# Design review: an antibody Fv against a Phycisphaerae tetratricopeptide repeat protein

The target is a tetratricopeptide repeat protein from Phycisphaerae: MSERIEQLQKLLETDPNDPFCLYGLAQEYGKEDDHEQAVAWYDRTLEADANYCYAYYHKAKSLDELDRTEEARETLERGIERAQAVGDEKALGELAGYLDALT

The starting Fv, numbered sequentially along each chain: VH: EVQLVQSGRGLVRPGGSLRLSCAASGFTISDYEMSWVRQGPGMGLEWVSTIERVDGVEYYVDSVKGRFTISRDNSKDTLFLHMTSLRAEDTAVYYCAKGNYLSPRDISLDSWGQGTLVTVSS VL: DIVMTQSPSTLSASVGDRVTITCRASQSRKNNLAWYQQKPGKAPKLLMYKVSNLHTGVPSRFSGSGSGTEFTLTISSLQTDDFATYYCQKNRGSKLTFGPGTKVEIK

Predicted starting complex, target first:
């Protein structure tokens, strides 16, 4: 377990629904190639903040590594909807480009 | 014209530190995955590190985790590799390279710097 | 981690020869394969990406094929400029793995 995972887990003891910490934890698991845990923590991130646009991108990336490609497409489609709703044009471009590559 | 111009050679003792730089021109560095790749004397290519364009997430080969840090300065379009606790086996030519990013599924390196020789010896 | 091999490790050929280099991956992955050319003292140059797509400016005598765990780079008629070392590469997310290289030498 990395020092960064330990630090993020300590922060989550104080604020269990901090989307920044949840997202950071998901990314640390993804860096360790634990994509099942990464997906679970990205889901926790999106429960806390459904507009965390890059969580959709990285969740889809981990799903793709697990060969769960249809779930990755659905995740990207939802991310596109949220990026459009909040006017995040950069995230929208990233999500749409990735979805296009899967289709 | 896409160009990557790297810092000059380094000679360092074991345990020492060095920071490599790679100045980009002809493109915006934050729009692409950026990587460091090294090649030991008479050896093949070894991927060292990548920084994602999306959210700046950093990845490292296991042998350098905790010792090397990739970073970028987007205002100057410059990529860095900060190396600490250097070992003799880190002796290599270090290349910076620009990703040919089409999607997370398809990453290749379409532009390369000229290389920086790092020698770690007593 | 993906283990990549290349065969042959060295090959001797003459100008005009058809040359085939093989890259094998330890696991079947859906990620695409890239090929690079490197001459002594120079940085690598991208030749091909996504198995069979030529990078801009690469001569049409280069072609790529394959799927699953086995991929090939073919030079249909070897030229003097083609004597170099060739590397394959795959990615798994943002992590890259290179093959060990195939040196193409003048016969």
């Amino acid at each position: 377990m990395s020092e960064r995972i330990e630090q993020l887990q300590k922060l989550l003891e104080t604020d269990p629904n901090d989307p920044f910490c949840l997202y950071g934890l998901a990314q640390e698991y993804g860096k360790e190639d634990d994509h099942e845990q990464a997906v679970a923590w990205y889901d926790r991130t999106l429960e806390a903040d459904a507009n965390y646009c890059y969580a959709y991108y990285h969740k889809a990336k981990s799903l793709d590594e697990l060969d769960r490609t249809e779930e990755a497409r659905e995740t990207l489609e939802r991310g596109i909807e949220r990026a459009q709703a909040v006017g995040d044009e950069k995230a929208l471009g990233e999500l749409a480009g990735y979805l296009d590559a899967l289709t | 014209e896409v160009q990557l111009v790297q810092s000059g050679r380094g000679l360092v003792r074991p345990g020492g530190s060095l920071r490599l730089s790679c100045a980009a021109s002809g493109f915006t560095i934050s729009d692409y995955e950026m990587s460091w790749v090294r090649q030991g004397p008479g050896m093949g290519l070894e991927w060292v590190s990548t920084i994602e364009r999306v959210d700046g997430v950093e990845y490292y080969v296991d042998s350098v985790k905790g010792r090397f840090t990739i970073s970028r300065d987007n205002s100057k379009d410059t990529l860095f590799l900060h190396m600490t606790s250097l070992r003799a086996e880190d002796t290599a030519v270090y290349y910076c390279a620009k990703g040919n990013y089409l999607s997370p599924r398809d990453i290749s390196l379409d532009s390369w710097g000229q290389g920086t020789l790092v020698t770690v010896s007593s | 981690d993906i283990v990549m091999t290349q065969s042959p490790s060295t090959l001797s050929a003459s100008v005009g020869d058809r040359v085939t280099i093989t890259c094998r991956a330890s696991q079947s992955r859906k990620n695409n394969l890239a090929w690079y050319q490197q001459k002594p003292g120079k940085a690598p140059k991208l030749l091909m990406y996504k198995v069979s797509n030529l990078h801009t400016g690469v001569p049409s005598r280069f072609s790529g094929s394959g799927s699953g765990t086995e991929f090939t780079l073919t030079i249909s008629s070897l030229q003097t400029d083609d004597f170099a070392t060739y590397y394959c590469q795959k990615n798994r997310g943002s992590k890259l793995t290179f093959g060990p290289g195939t040196k193409v030498e003048i016969k």

All structures and substitution effects described here come from computational prediction, not measurement.

## 1. Heavy-chain V54L + light-chain S94D

This mutant is predicted to bind less tightly than the parent sequence, here the starting Fv. Heavy-chain L54 keeps valine's contacts with target Y54, Y57 and E94 but leaves H58. Light-chain D94 turns a hydrogen bond with target K61 into a salt bridge, while heavy-chain E52 loses its own, suggesting that the two acids compete for one lysine.

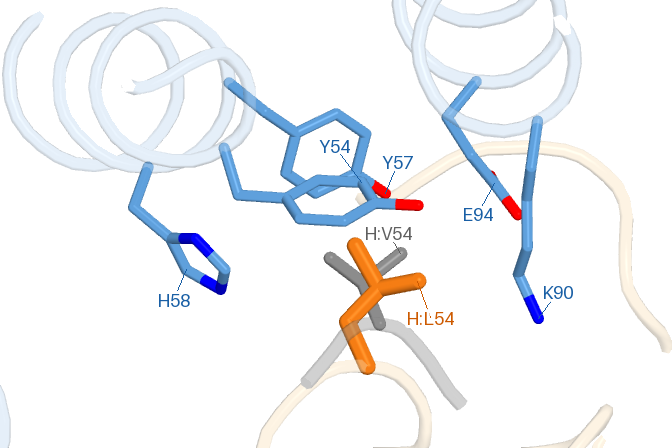
Heavy-chain V54L, with the old side chain gray, the new one orange, and target residues including Y54, Y57 and H58 blue. The close-ups each come from a single predicted structure, whose polar contacts are dashed; only those that persist from model to model count as bonds in the text.

## 2. Heavy-chain D55G + light-chain R29V

These substitutions are expected to make the Fv a weaker binder than the parent sequence. Glycine removes the CDR-H2 side chain that hydrogen-bonds to target Y23, and valine gives up a glancing CDR-L1 contact with target E65. Light-chain R92 gains hydrogen bonds to the target backbone, apparently too little to compensate.

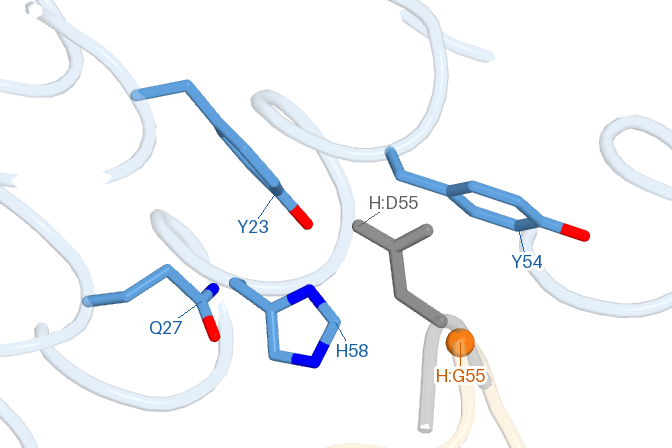
Heavy-chain D55G beside target Y23, Q27, Y54 and H58.

## 3. Light-chain R92Y + G93K

Predicted binding falls sharply with this pair. In the parent sequence, R92 in CDR-L3 forms salt bridges with target D33 and E65, whereas tyrosine only grazes E65. Light-chain K93 bridges to D33 and keeps the backbone hydrogen bond to E65, so moving the charge along one position seems a poor replacement for the original arrangement.

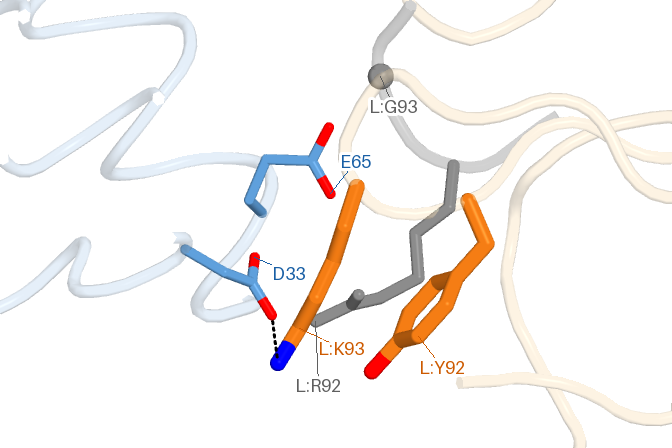
Light-chain R92Y + G93K near target D33 and E65, with the old binder overlaid on the new pose.

## 4. Heavy-chain Y59I + light-chain R29S

As modelled, this mutant may well hold the target less tightly than the parent sequence. Heavy-chain I59 still rests against target K31, and light-chain S29 trades a faint contact with target E65 for a hydrogen bond to D67. Target H58 switches its hydrogen bond from heavy-chain E52 to D55. These exchanges do not clearly explain the decline.

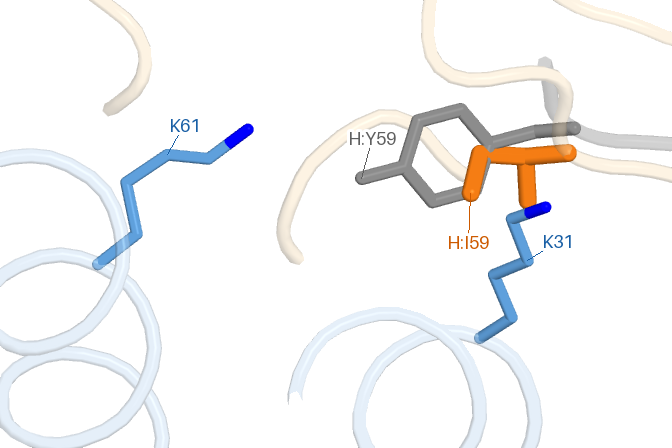
Heavy-chain Y59I with target K31 and K61.

## 5. Heavy-chain D55R + V57L

Together these should leave predicted affinity about level with the parent sequence, which is retained. Heavy-chain R55 leaves target Y23 to lie against Y54 and H58, while the larger L57 makes firmer contact with target Q27 and H58. The added packing may offset the lost hydrogen bond to Y23.

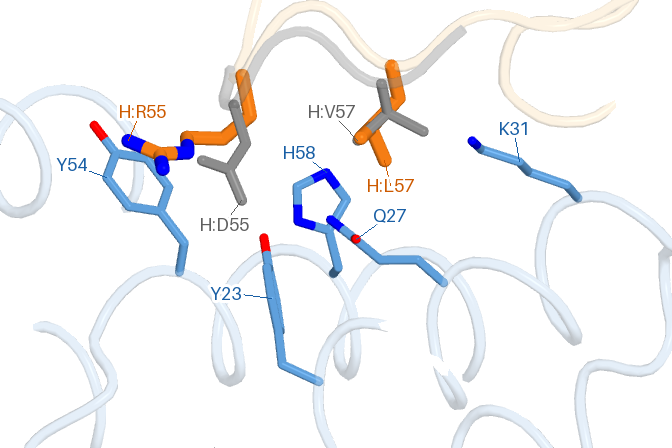
Heavy-chain D55R + V57L among target Y23, Q27, Y54 and H58.

## 6. Heavy-chain V54L + light-chain K30V

Computed binding goes down here. Heavy-chain L54 again loses target H58. Light-chain K30 forms salt bridges with target D64 and D67 and a hydrogen bond to the D64 backbone, none of which a short hydrocarbon side chain can supply. Light-chain R29 takes over the backbone bond, but not the bridges.

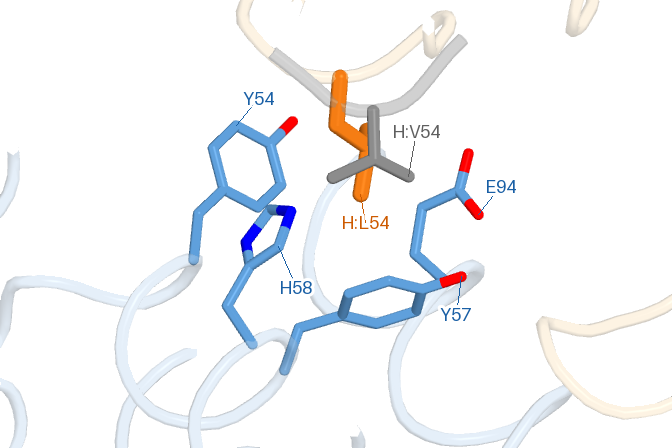
Heavy-chain V54L against target Y54, Y57, H58 and E94.

## 7. Light-chain R92T + G93R

This mutant is predicted to bind far less tightly than the parent sequence. Threonine touches target E65 but forfeits the salt bridges to it and D33. Light-chain R93 hydrogen-bonds to target H58 and S62, yet brings positive charge near K61, which loses its bond to light-chain S94. Repulsion and lost charge pairing probably outweigh the new contacts.

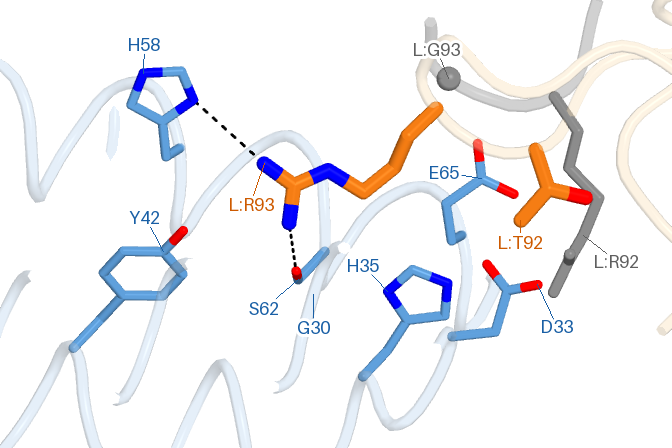
Light-chain R92T + G93R with target D33, H58, S62 and E65.

## 8. Heavy-chain Y59T + light-chain K30H

These substitutions are expected to weaken the Fv's grip relative to the parent sequence. The small threonine loses tyrosine's contact with target K31. Histidine, shorter than lysine and mostly neutral, only brushes target D64 and bridges to neither D64 nor D67. Either loss could contribute.

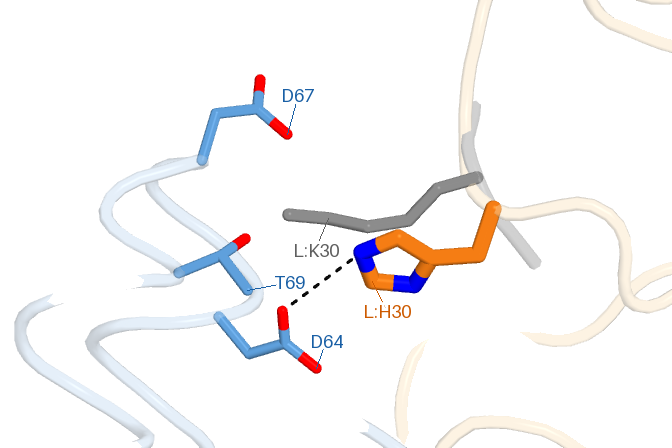
Light-chain K30H beside target D64, D67 and T69.

## 9. Heavy-chain R53H + P104L

Modelled binding drops steeply with this pair. Heavy-chain H53 reduces the salt bridge with target E94 to a hydrogen bond. In CDR-H3, proline nestles against target Y57, K61 and Y98, while leucine keeps only Y98. The compact, rigid ring may fit this surface better, though its share of the effect is not isolated.

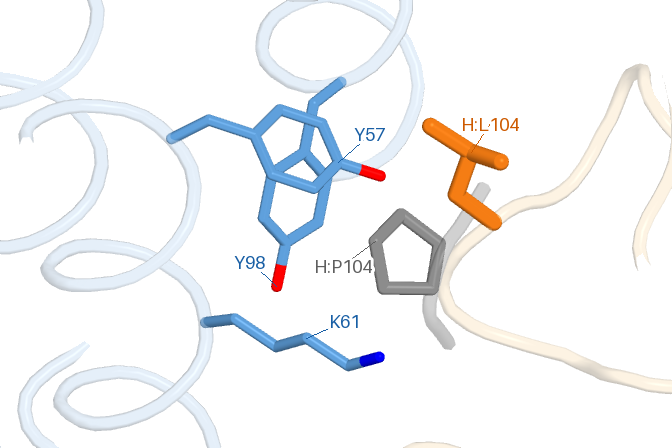
Heavy-chain P104L with target Y57, K61 and Y98.

## 10. Heavy-chain E52Y + light-chain R92K

By prediction, this mutant may well bind more loosely than the parent sequence. Heavy-chain Y52 abandons glutamate's hydrogen bond to target H58 and salt bridge with K61. Light-chain K92 stays positive but no longer pairs with target D33 or E65, suggesting that arginine's reach and broad guanidinium group matter as well as its charge.

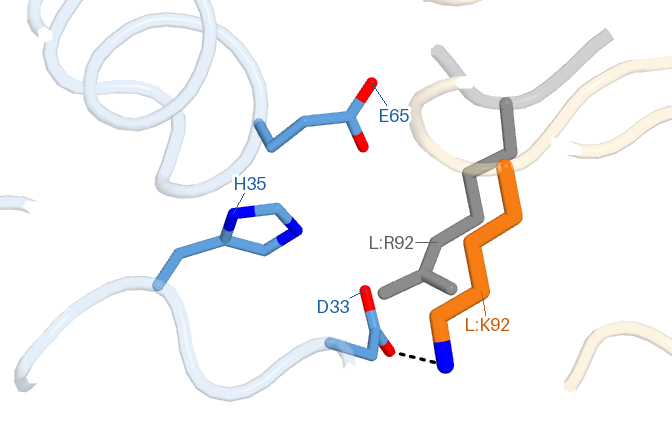
Light-chain R92K near target D33, H35 and E65.

## 11. Heavy-chain E52Y + V54F

The two aromatics are expected to make the Fv a much weaker binder than the parent sequence. Heavy-chain Y52 now meets target Y57 and H58, and F54 exchanges target H58 for A91. Losing glutamate's salt bridge with target K61 is a plausible cost, as is crowding in CDR-H2, but the contacts do not explain so large a fall.

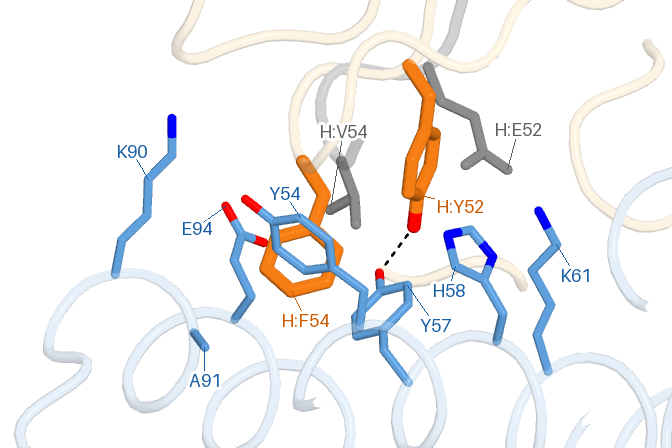
Heavy-chain E52Y + V54F among target Y57, H58, K61 and A91.

## 12. Heavy-chain E52L + light-chain K30R

Predicted binding declines with this combination. Light-chain R30 reproduces lysine's contacts with target D64 and D67. Heavy-chain L52 merely skims target H58 and K61, unable to make glutamate's polar bonds. That makes leucine the likelier cause, although light-chain R92 also loses its bridge to target D33.

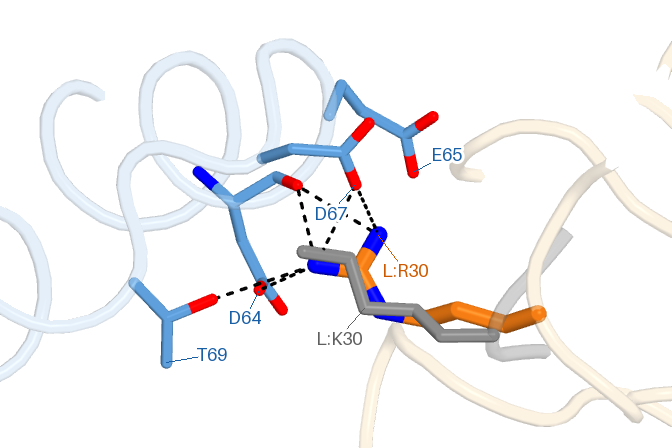
Light-chain K30R beside target D64, E65 and D67.

## 13. Heavy-chain R53L + light-chain N31K

This mutant is computed to bind less tightly than the parent sequence. Light-chain position 31 has no stable contact with the target before or after. Heavy-chain L53 cannot form arginine's salt bridge with target E94, which, as in mutant 9, points to a useful charge pair.

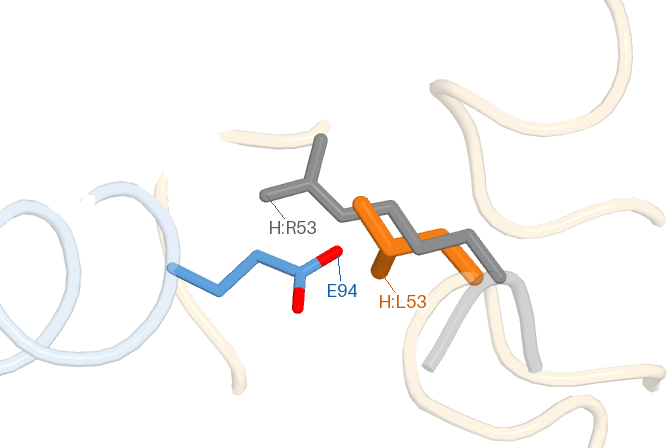
Heavy-chain R53L opposite target E94.

## 14. Heavy-chain P104V + R105W

These substitutions are expected to lower affinity relative to the parent sequence. Heavy-chain V104, like leucine earlier, retains only target Y98. Tryptophan loses arginine's salt bridge with target D64 and sits loosely by Y98, A101 and L102, so its bulk seems to buy little. Light-chain K30 also loses its bridge to target D67.

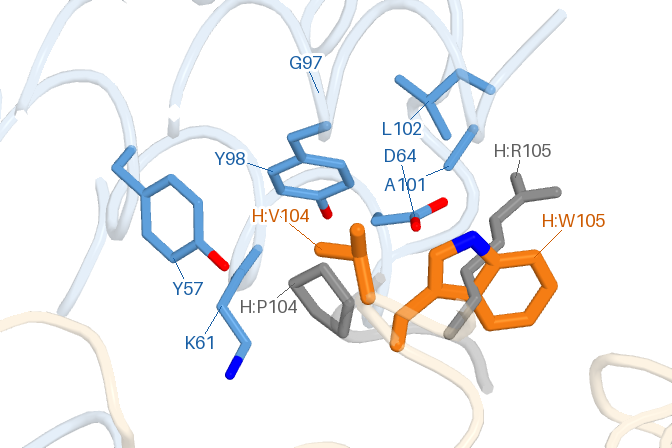
Heavy-chain P104V + R105W with target Y57, K61, D64, Y98 and L102.

## 15. Heavy-chain Y59N + light-chain K30Q

Modelled binding goes down with these two amides. Heavy-chain N59 loses hold of target K31, and light-chain Q30 keeps only a marginal contact with target D64. As with valine and histidine, the result is consistent with the acidic D64 and D67 preferring a positive partner.

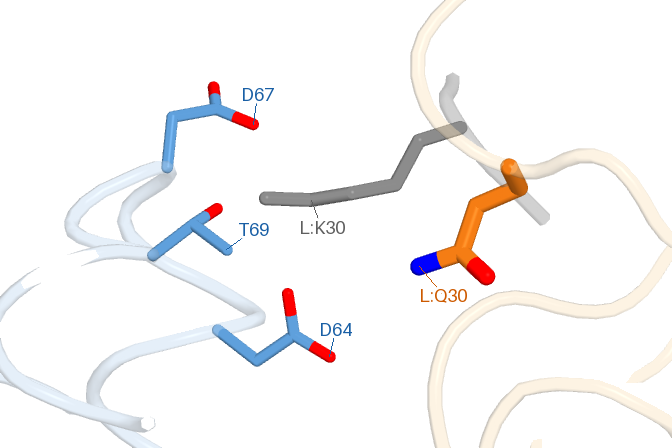
Light-chain K30Q near target D64, D67 and T69.

## 16. Heavy-chain D55E + R105N

This mutant is predicted to bind more tightly than the parent sequence, and replaces it. The longer heavy-chain E55 keeps the hydrogen bond to target Y23 and also reaches Y54. Heavy-chain N105 gives up the salt bridge with target D64 but hydrogen-bonds to D64, Y98 and the K61 backbone, while lying against K61 and E65. A small amide may suit this spot, though either substitution could drive the gain.

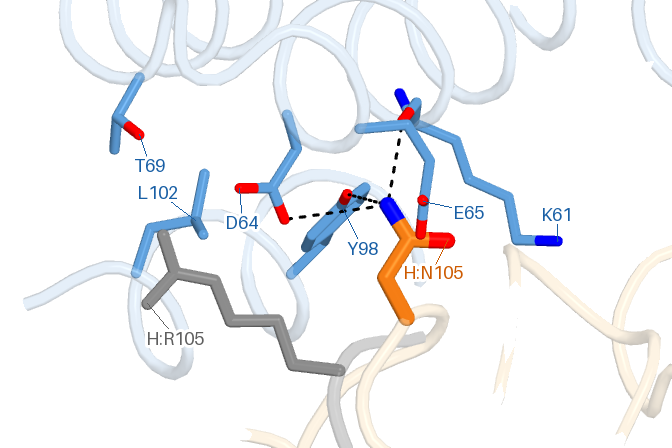
Heavy-chain R105N among target K61, D64, E65 and Y98.

## 17. Heavy-chain V57I + light-chain K95R

These substitutions are expected to leave binding about equal to that of the new parent sequence, and are not kept. Heavy-chain I57 firms up valine's slight contacts with target Q27, K31 and H58, to no evident net benefit. Light-chain R95 makes the same hydrogen bond to the target K31 backbone as lysine.

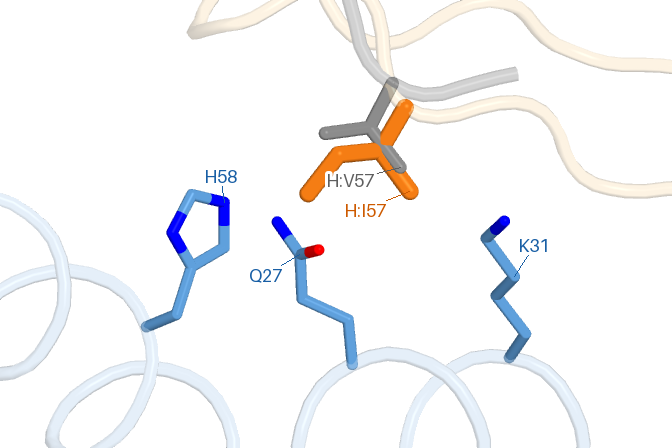
Heavy-chain V57I against target Q27, K31 and H58.

## 18. Heavy-chain V54W + E55Q

Predicted binding goes up, and both substitutions are kept. Heavy-chain W54 retains target Y54, Y57 and E94 and extends across C53, K90 and A91. Heavy-chain Q55 preserves glutamate's contacts without the charge, and heavy-chain D31 gains a salt bridge with target K90, though it also nears the like-charged E94. The broad indole plausibly helps, but its effect is not separated from glutamine's.

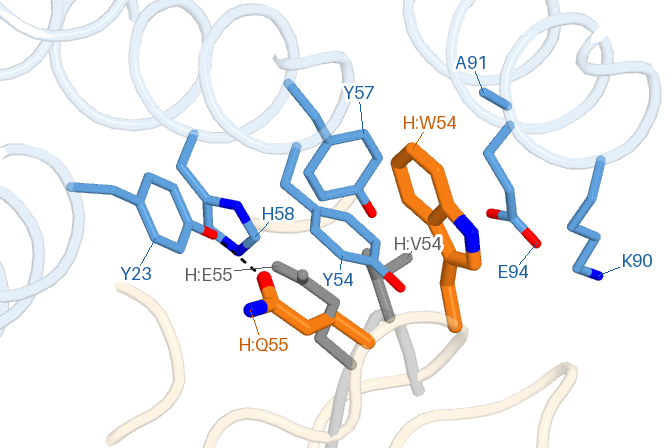
Heavy-chain V54W + E55Q with target Y23, Y54, Y57, K90, A91 and E94.

## The resulting design and what the target favors

The best design is mutant 18, carrying heavy-chain V54W + D55Q + R105N relative to the starting Fv and predicted to bind far better than it: VH: EVQLVQSGRGLVRPGGSLRLSCAASGFTISDYEMSWVRQGPGMGLEWVSTIERWQGVEYYVDSVKGRFTISRDNSKDTLFLHMTSLRAEDTAVYYCAKGNYLSPNDISLDSWGQGTLVTVSS VL: DIVMTQSPSTLSASVGDRVTITCRASQSRKNNLAWYQQKPGKAPKLLMYKVSNLHTGVPSRFSGSGSGTEFTLTISSLQTDDFATYYCQKNRGSKLTFGPGTKVEIK

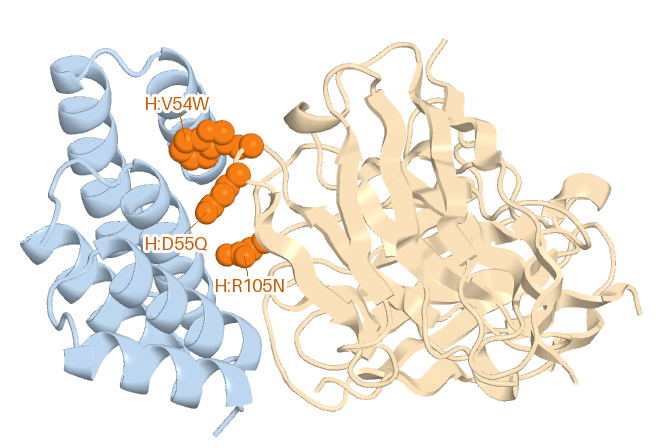
The final complex, with the target pale blue, the binder pale orange and side chains that differ from the start as orange spheres.

Every mutant pairs two substitutions, so preferences at single positions are inferences. On the heavy chain, the predictions favor tryptophan at 54 over target Y54, Y57 and A91, a long hydrogen-bonding side chain at 55 for target Y23, and a small amide at 105 beside target K61. They also favor keeping heavy-chain E52 for target H58 and K61, heavy-chain R53 for target E94, heavy-chain Y59 for target K31, and the compact heavy-chain P104 against target Y57 and Y98.

On the light chain, they favor positive side chains facing the target's acids: K30 toward target D64 and D67, and R29 and R92 toward the patch formed by target D33 and E65. Light-chain G93 and S94 are best retained, with their hydrogen bonds to target E65 and K61.

The predictions argue against neutralizing light-chain K30, shifting the CDR-L3 charge from 92 to 93, or putting hydrophobic replacements at heavy-chain 52, 53 or 104. Extra bulk is no guarantee: leucine and phenylalanine at heavy-chain 54 appear only in mutants predicted to be weaker, and larger side chains at heavy-chain 57 come with no computed gain.